Designing a minibinder against cytosolic iron-sulfur assembly component 2B

A cysteine set in a loop, between a histidine and a serine, is the landmark of this site on cytosolic iron-sulfur assembly component 2B. The binder is a helical protein of 67 residues. All structures here are modelled, and every effect on binding is a prediction from evaluating those models, not a measurement.

Target sequence: MVGPGPGGGAALENANPLIYRRSGERPVTAREEDDELPDSIDDREIFDLIRSINDPEHPLTLEELNVVEQVRVKVNDAESTVAVEFTPTIPHCSMATLIGLSIKVKLIRSLPERFKLDVHITPGTHVSEHAVNKQLADKERVAAALENSHLLEVVNQCLSARS

Starting binder: QRFSENMTLSEFMEAVIAYMLNGGDDLLEEVYELLKKFAERNKDSYMYRYIKTFMEYFEERIRRKNQ

This is the structural model for those sequences.
Amino acid sequence: MVGPGPGGGAALENANPLIYRRSGERPVTAREEDDELPDSIDDREIFDLIRSINDPEHPLTLEELNVVEQVRVKVNDAESTVAVEFTPTIPHCSMATLIGLSIKVKLIRSLPERFKLDVHITPGTHVSEHAVNKQLADKERVAAALENSHLLEVVNQCLSARS
Amino acid sequence: QRFSENMTLSEFMEAVIAYMLNGGDDLLEEVYELLKKFAERNKDSYMYRYIKTFMEYFEERIRRKNQ
Repeated sequence: MVGPGPGGGAALENANPLIYRRSGERPVTAREEDDELPDSIDDREIFDLIRSINDPEHPLTLEELNVVEQVRVKVNDAESTVAVEFTPTIPHCSMATLIGLSIKVKLIRSLPERFKLDVHITPGTHVSEHAVNKQLADKERVAAALENSHLLEVVNQCLSARS
Repeated sequence: QRFSENMTLSEFMEAVIAYMLNGGDDLLEEVYELLKKFAERNKDSYMYRYIKTFMEYFEERIRRKNQ
């Protein structure tokens, strides 16, 4: 368990893992196999994280409604970026912001903090595309809103595994 | 952002979410009264529990504003 924290994991991947200033002595006895932590993340893993999110308007998942598709997930592990396009079920679907928030929260909770997340509506598929995308891109406003326990409760319902 | 009781439930809920995300505080009572109307008209909707959760949010915000 020797882990320093309960997985907050902010800067756990230490930029200088080999600190020898204890005097040039090497603790080379690291026989302990570190966690099996996958260092590389691909589009399939991202899709698997978001496919089971529940739609806020229907008792169906985002995958079942084709709101998210693996082909619309782009991952650049070298740049630590993830981009997800999601497609509301109809051009006037009115819960697009909540869908986007749910995807964003799921990925924030599931991915290392180094990842930059871009969640936006598939171009040309929603009448409020630009307004919704602007709200989802405003990291400070999104973070402040998710400190709102009532809004977070709604998001958590979309993320809840109902199996 | 304008709110109207003639909106569909989905249109209204998206407007409420946008308002909450923007930190709005100038229409708290108006939105709360509309939430009550939409809750009454939509008790059988899958989205009904979201309406109730948002009503609690606006109740709390209005109480703090009036302190």

The binder's first helix lies along the target's Cys93 loop and the helix that follows, reaching Gln135 and Arg141. Its third helix and the loop before it face target Pro56 to Pro59 and His150 to Gln157. Each step alters the running best, initially the starting binder.

Step 1. E11F, L21F and E56I together are predicted to diminish binding sharply, and are dropped. Binder position 11 trades a backbone hydrogen bond with target Ser94 for contact with Cys93. Phe21 keeps the leucine's neighbours, target Leu101, Gln135 and Ala145, and adds Thr97 and Val142, but loses a backbone hydrogen bond to Arg141. Ile56 removes a charge near target Glu153 and touches His150. The lost bonds may matter, but the contacts do not explain so large a decline.

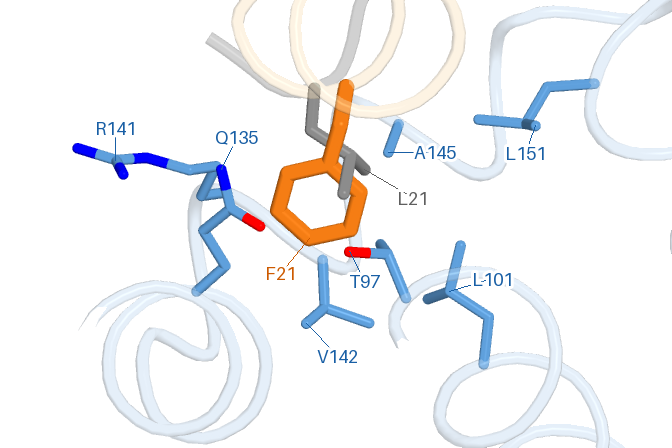
L21F among target Thr97, Leu101, Gln135, Arg141 and Ala145, with the old side chain gray, the new one orange and the target's residues blue. Throughout, dashed lines are the polar contacts of just the one model drawn; only those that persist from model to model count as bonds in the text.

Step 2. E14I, R49Q and F54P give a far poorer predicted binder, which is discarded. No reliable pose emerges, so only the old contacts can be read: binder Glu14 hydrogen-bonds to target Thr97, Arg49 lies against Gln157, and Phe54 against Val154. Isoleucine cannot make the glutamate's bonds, and proline may disrupt the third helix.

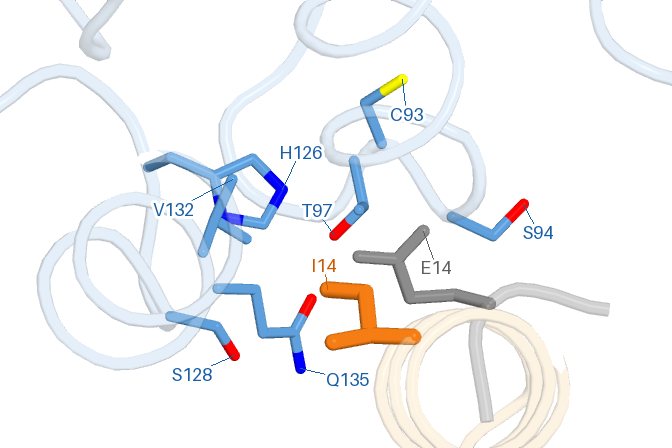
E14I with target Cys93, Ser94 and Thr97.

Step 3. E14N with E56N is expected to reduce affinity greatly, and neither is kept. Again the binder's placement is uncertain. Removing binder Glu56 should ease repulsion from target Glu153, so suspicion falls on Glu14. Its carboxylate sits by Thr97 at the start of a target helix, where free backbone NH groups welcome negative charge. Neutral asparagine may suit that spot less well.

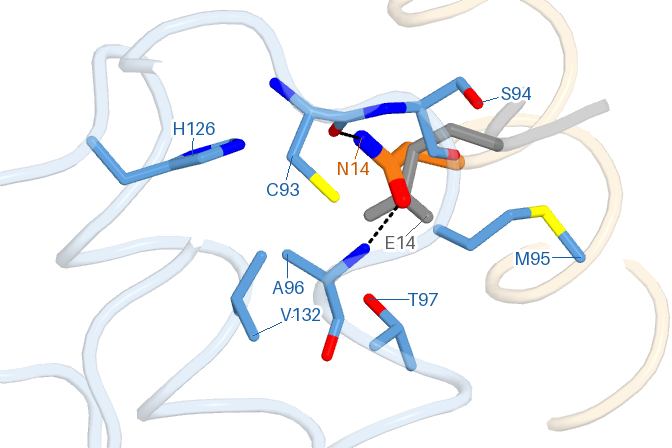
E14N beside target Ser94, Met95, Ala96 and Thr97.

Step 4. With E14W, Y50R and E56K, the design is a much poorer predicted binder and is set aside. There is no trustworthy pose to inspect. Tryptophan replaces the binder's acid at target Thr97 with a bulky ring, and arginine puts charge where Tyr50 covers target Pro56 and Val154. Either could outweigh any attraction between Lys56 and target Glu153.

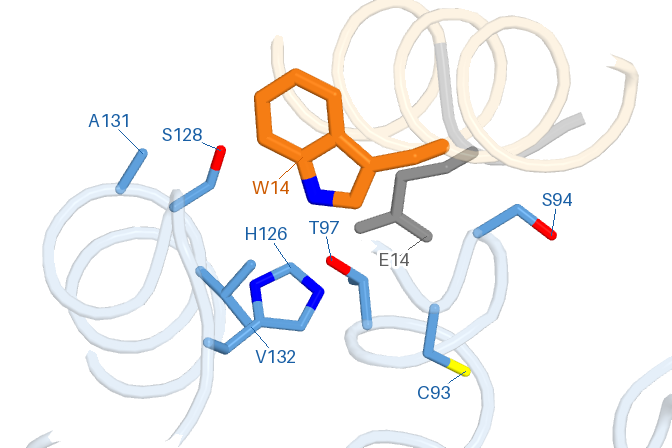
E14W near target Cys93, Ser94, Thr97 and His126.

Step 5. S10P, L21M and T53I are predicted to boost binding, and this design becomes the running best. Binder Pro10 gives up the serine's hydrogen bonds to target Glu57 and Ser94 but rests against both, and proline generally suits a helix's first turn. Flexible Met21 fits among target Thr97, Gln135, Arg141 and Ala145. Ile53 keeps the threonine's contacts with His150 and Val154 and adds Glu153. Better nonpolar packing is a plausible cause, though no single change can take the credit.

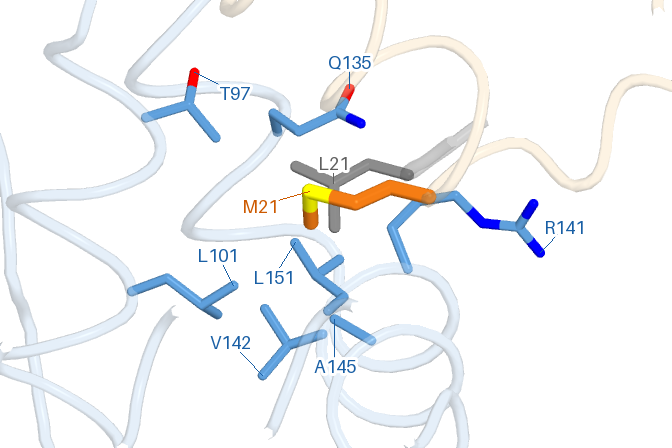
L21M among target Thr97, Gln135, Arg141 and Ala145.

Step 6. A18V plus Y50F makes a better predicted binder, and both are carried forward. Binder Val18 only grazes target Thr97 and, like the alanine, Gln135. Phe50 keeps the tyrosine's partners, target Pro56, Val154 and Gln157. Shedding a hydroxyl with no hydrogen bond to the target may suit this largely nonpolar patch, but the contacts change too little to settle the cause.

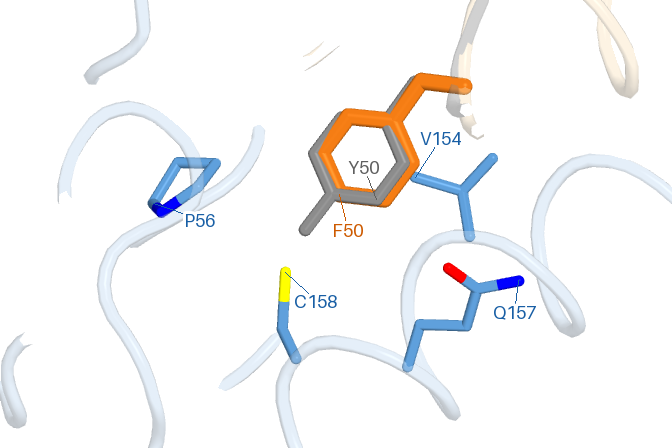
Y50F against target Pro56, Val154, Gln157 and Cys158.

Step 7. E14V, F54Y and Y57F are expected to reduce affinity steeply, so the running best stands. Binder Val14 touches only target Ser94, losing Met95 and the hydrogen bonds to Thr97. Tyr54 no longer holds the phenylalanine's contact with Val154, while Phe57 stays against Asn148 and His150. The losses at positions 14 and 54 are the likelier causes.

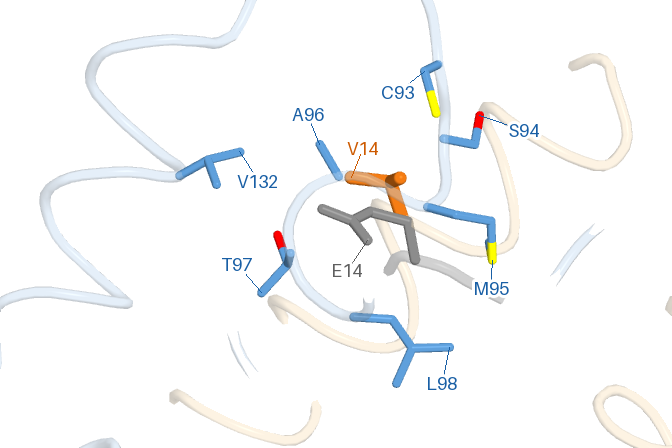
E14V beside target Ser94, Met95 and Thr97.

Step 8. P10R, R49K and F50L yield a poorer predicted binder and are not retained. Binder Arg10 gains a salt bridge to target Glu57 and a hydrogen bond to the Cys93 backbone. However, Lys49 loses the arginine's hydrogen bond to Gln157, and Leu50 keeps Val154 while letting go of Pro56 and Gln157. An attractive new salt bridge does not guarantee a net gain.

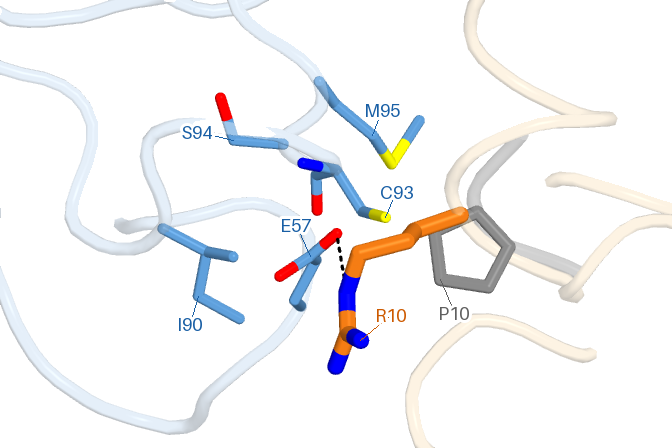
P10R with target Glu57, Ile90 and Cys93.

Step 9. The combination of P10N, E11T and E14H is predicted to diminish binding, and is dropped. Binder Asn10 hydrogen-bonds to target Glu13 and Glu57 but lacks the proline's contact with Met95. Thr11 and His14 hydrogen-bond to target Ser94, yet position 14 loses Met95 and Thr97. The new polar contacts apparently fail to make up for these losses.

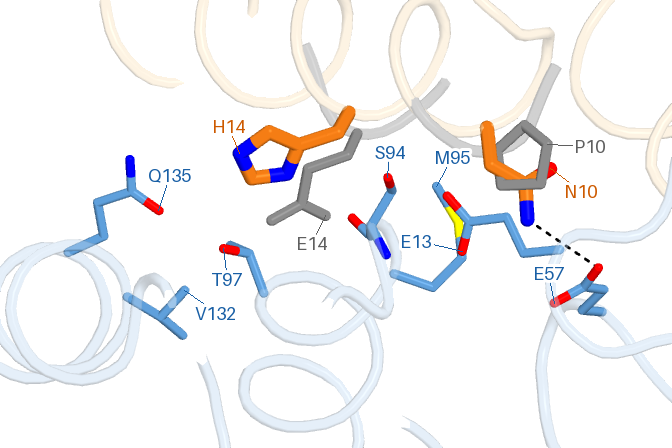
E14H and P10N with target Glu13, Glu57, Ser94 and Thr97.

Step 10. Y46F, F54Y and Y57R produce a far poorer predicted binder, leaving the running best in place. The complex cannot be modelled with confidence. In the running best, binder Tyr46 lies along target Pro56 to Pro59, Phe54 meets Val154, and Tyr57 meets Asn148 and His150. F54Y also appears in step 7, which makes it a suspect without isolating it.

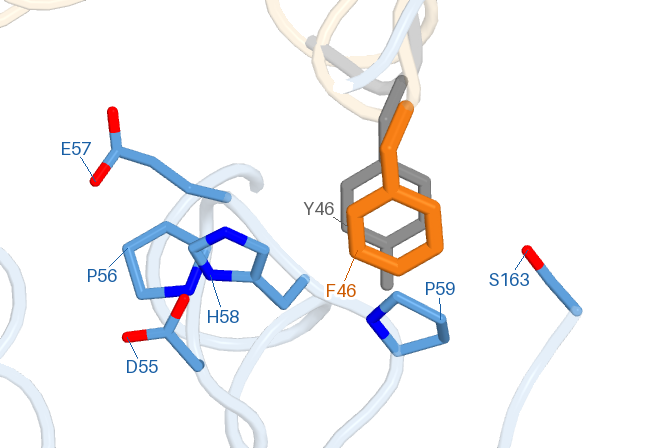
Y46F beside target Pro56, Glu57, His58 and Pro59.

Step 11. E14D with K37I is expected to leave affinity about the same, and is not adopted. Binder position 37, in the second helix, makes no lasting target contact either way. The shorter Asp14 touches only target Ser94 and loses the hydrogen bonds to Thr97. Those bonds alone therefore cannot explain the earlier declines, and keeping a negative charge here may matter in itself.

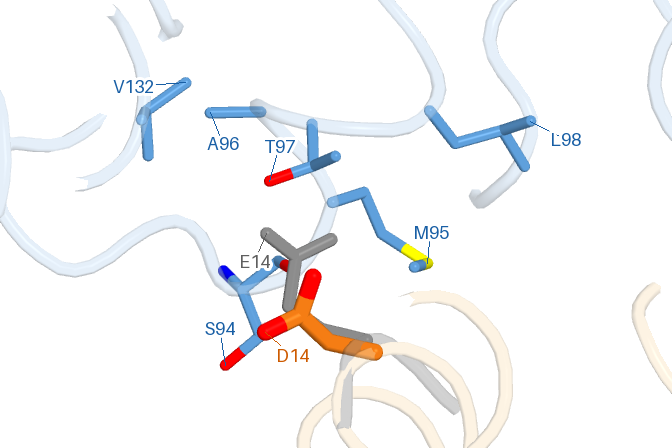
E14D near target Ser94, Met95, Thr97 and Leu98.

Step 12. I17Y, M21D and I53L are predicted to diminish binding severely, and all are rejected. Binder Tyr17 adds target Leu101 to its contacts with Leu98 and Leu151. Asp21 forms a salt bridge with Arg141 but abandons Leu101, Gln135 and Ala145, while Leu53 loses His150 and Val154. Binder Glu14 also loses its bond to the Thr97 backbone. Extra bulk and a charge in a largely nonpolar region may displace the first helix.

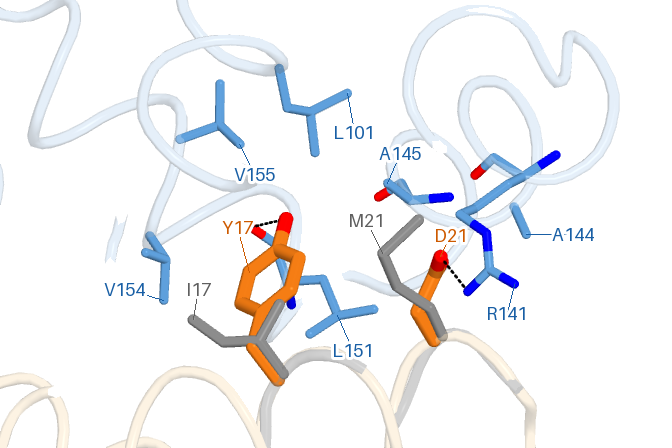
M21D and I17Y with target Leu101, Arg141, Ala145 and Leu151, the old binder overlaid on the new pose.

Step 13. P10A, E11F and E14Q make a much poorer predicted binder, which is discarded. Binder Ala10 keeps target Met95 but loses Glu57, and Phe11 touches Ser94 as the glutamate does. Gln14 still hydrogen-bonds to Thr97, and its backbone partners shift to Met95 and Ala96. These contacts do not account for the decline. The missing charge at 14 is one candidate, and E11F, shared with step 1, is another.

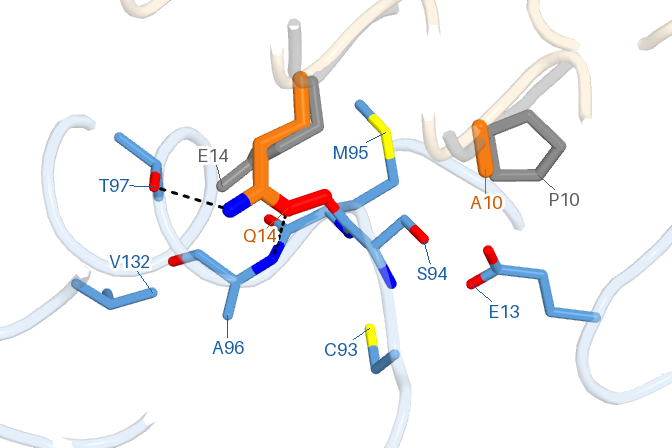
E14Q and P10A with target Ser94, Met95, Ala96 and Thr97.

Step 14. Together, P10S, E14H and M47N are expected to reduce affinity, and none is kept. Binder Ser10 regains its hydrogen bond to target Glu57, and His14 again bonds to the Ser94 backbone instead of Thr97. Asn47 retains the methionine's contact with Glu57. Each changed position loses touch with target Met95, suggesting that this side chain is worth covering.

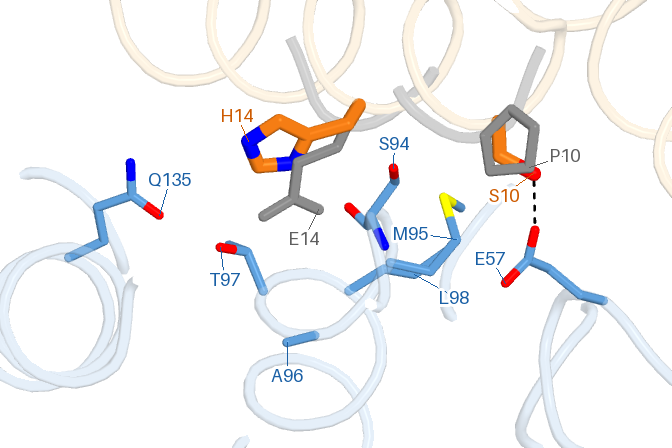
E14H and P10S with target Glu57, Ser94, Met95 and Thr97.

Step 15. T8P, E14D and I17V are predicted to boost binding, giving a new running best. Binder Pro8, in the loop before the first helix, reaches target Cys93, where the threonine has no steady contact. Val17 keeps Leu151 and releases Leu98. Unlike in step 11, Asp14 hydrogen-bonds to the Thr97 side chain and to the backbone of Thr97 and Leu98. The smaller valine or the stiffer loop may let the short acid cap the target helix, though these effects are not separated.

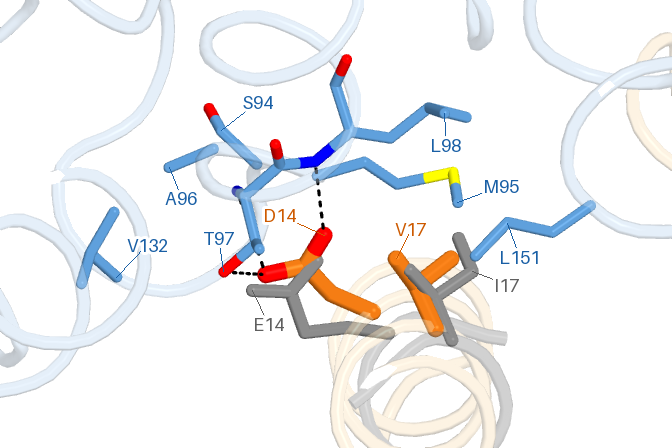
E14D and I17V with target Met95, Thr97, Leu98 and Leu151.

Step 16. P10K with D14L gives a far poorer predicted binder, and both are dropped. Binder Lys10 stays by target Glu57 and Ser94, gaining a backbone hydrogen bond to the latter, but forms no salt bridge and loses Cys93. Leu14 touches only Ser94, forfeiting the aspartate's charge and its bonds to Thr97 and Leu98. Losing the helix cap is a likely contributor.

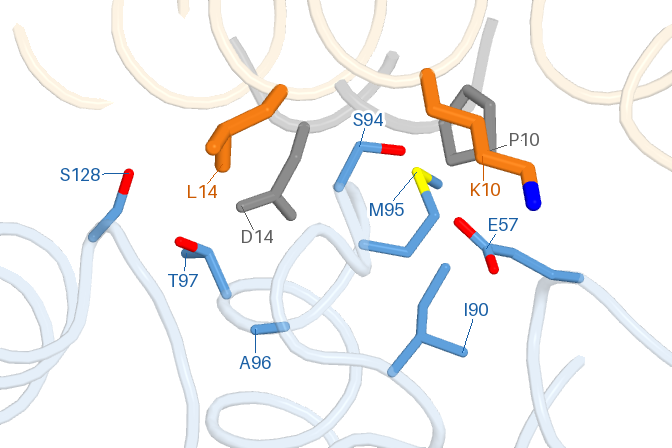
D14L and P10K with target Glu57, Ser94, Met95 and Thr97.

The best design overall comes from step 15 and carries T8P, S10P, E14D, I17V, A18V, L21M, Y50F and T53I. It is a far better predicted binder than the start, with a confidently modelled interface.

Final binder: QRFSENMPLPEFMDAVVVYMMNGGDDLLEEVYELLKKFAERNKDSYMYRFIKIFMEYFEERIRRKNQ

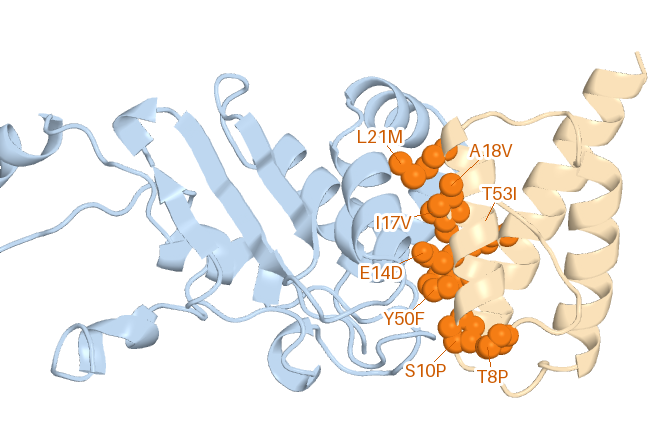
The final complex, with the target pale blue, the binder pale orange and side chains that differ from the start shown as orange spheres.

The predictions favor an acid at binder position 14, facing the start of the target helix at Thr97 and Leu98. Every design without one fares worse, although each also carries other changes. Around it they favor nonpolar side chains: prolines at 8 and 10 by target Cys93, methionines at 13 and 47 against Met95, small Val17 against Leu151, and Met21 reaching Leu101, Val142 and Ala145.

On the other half of the interface, they favor binder Phe50, Ile53 and Phe54 around target Val154, with Tyr46 along the Pro56 loop and Tyr57 by His150. Binder Asn22 hydrogen-bonds to target Gln135 and Arg141, and Arg49 to Gln157. With less certainty, because the changes come in groups, the predictions argue against phenylalanine at 11, a large ring at 17, proline or tyrosine at 54, and charge at 21 or 50. They also discourage giving up nonpolar packing to gain a salt bridge.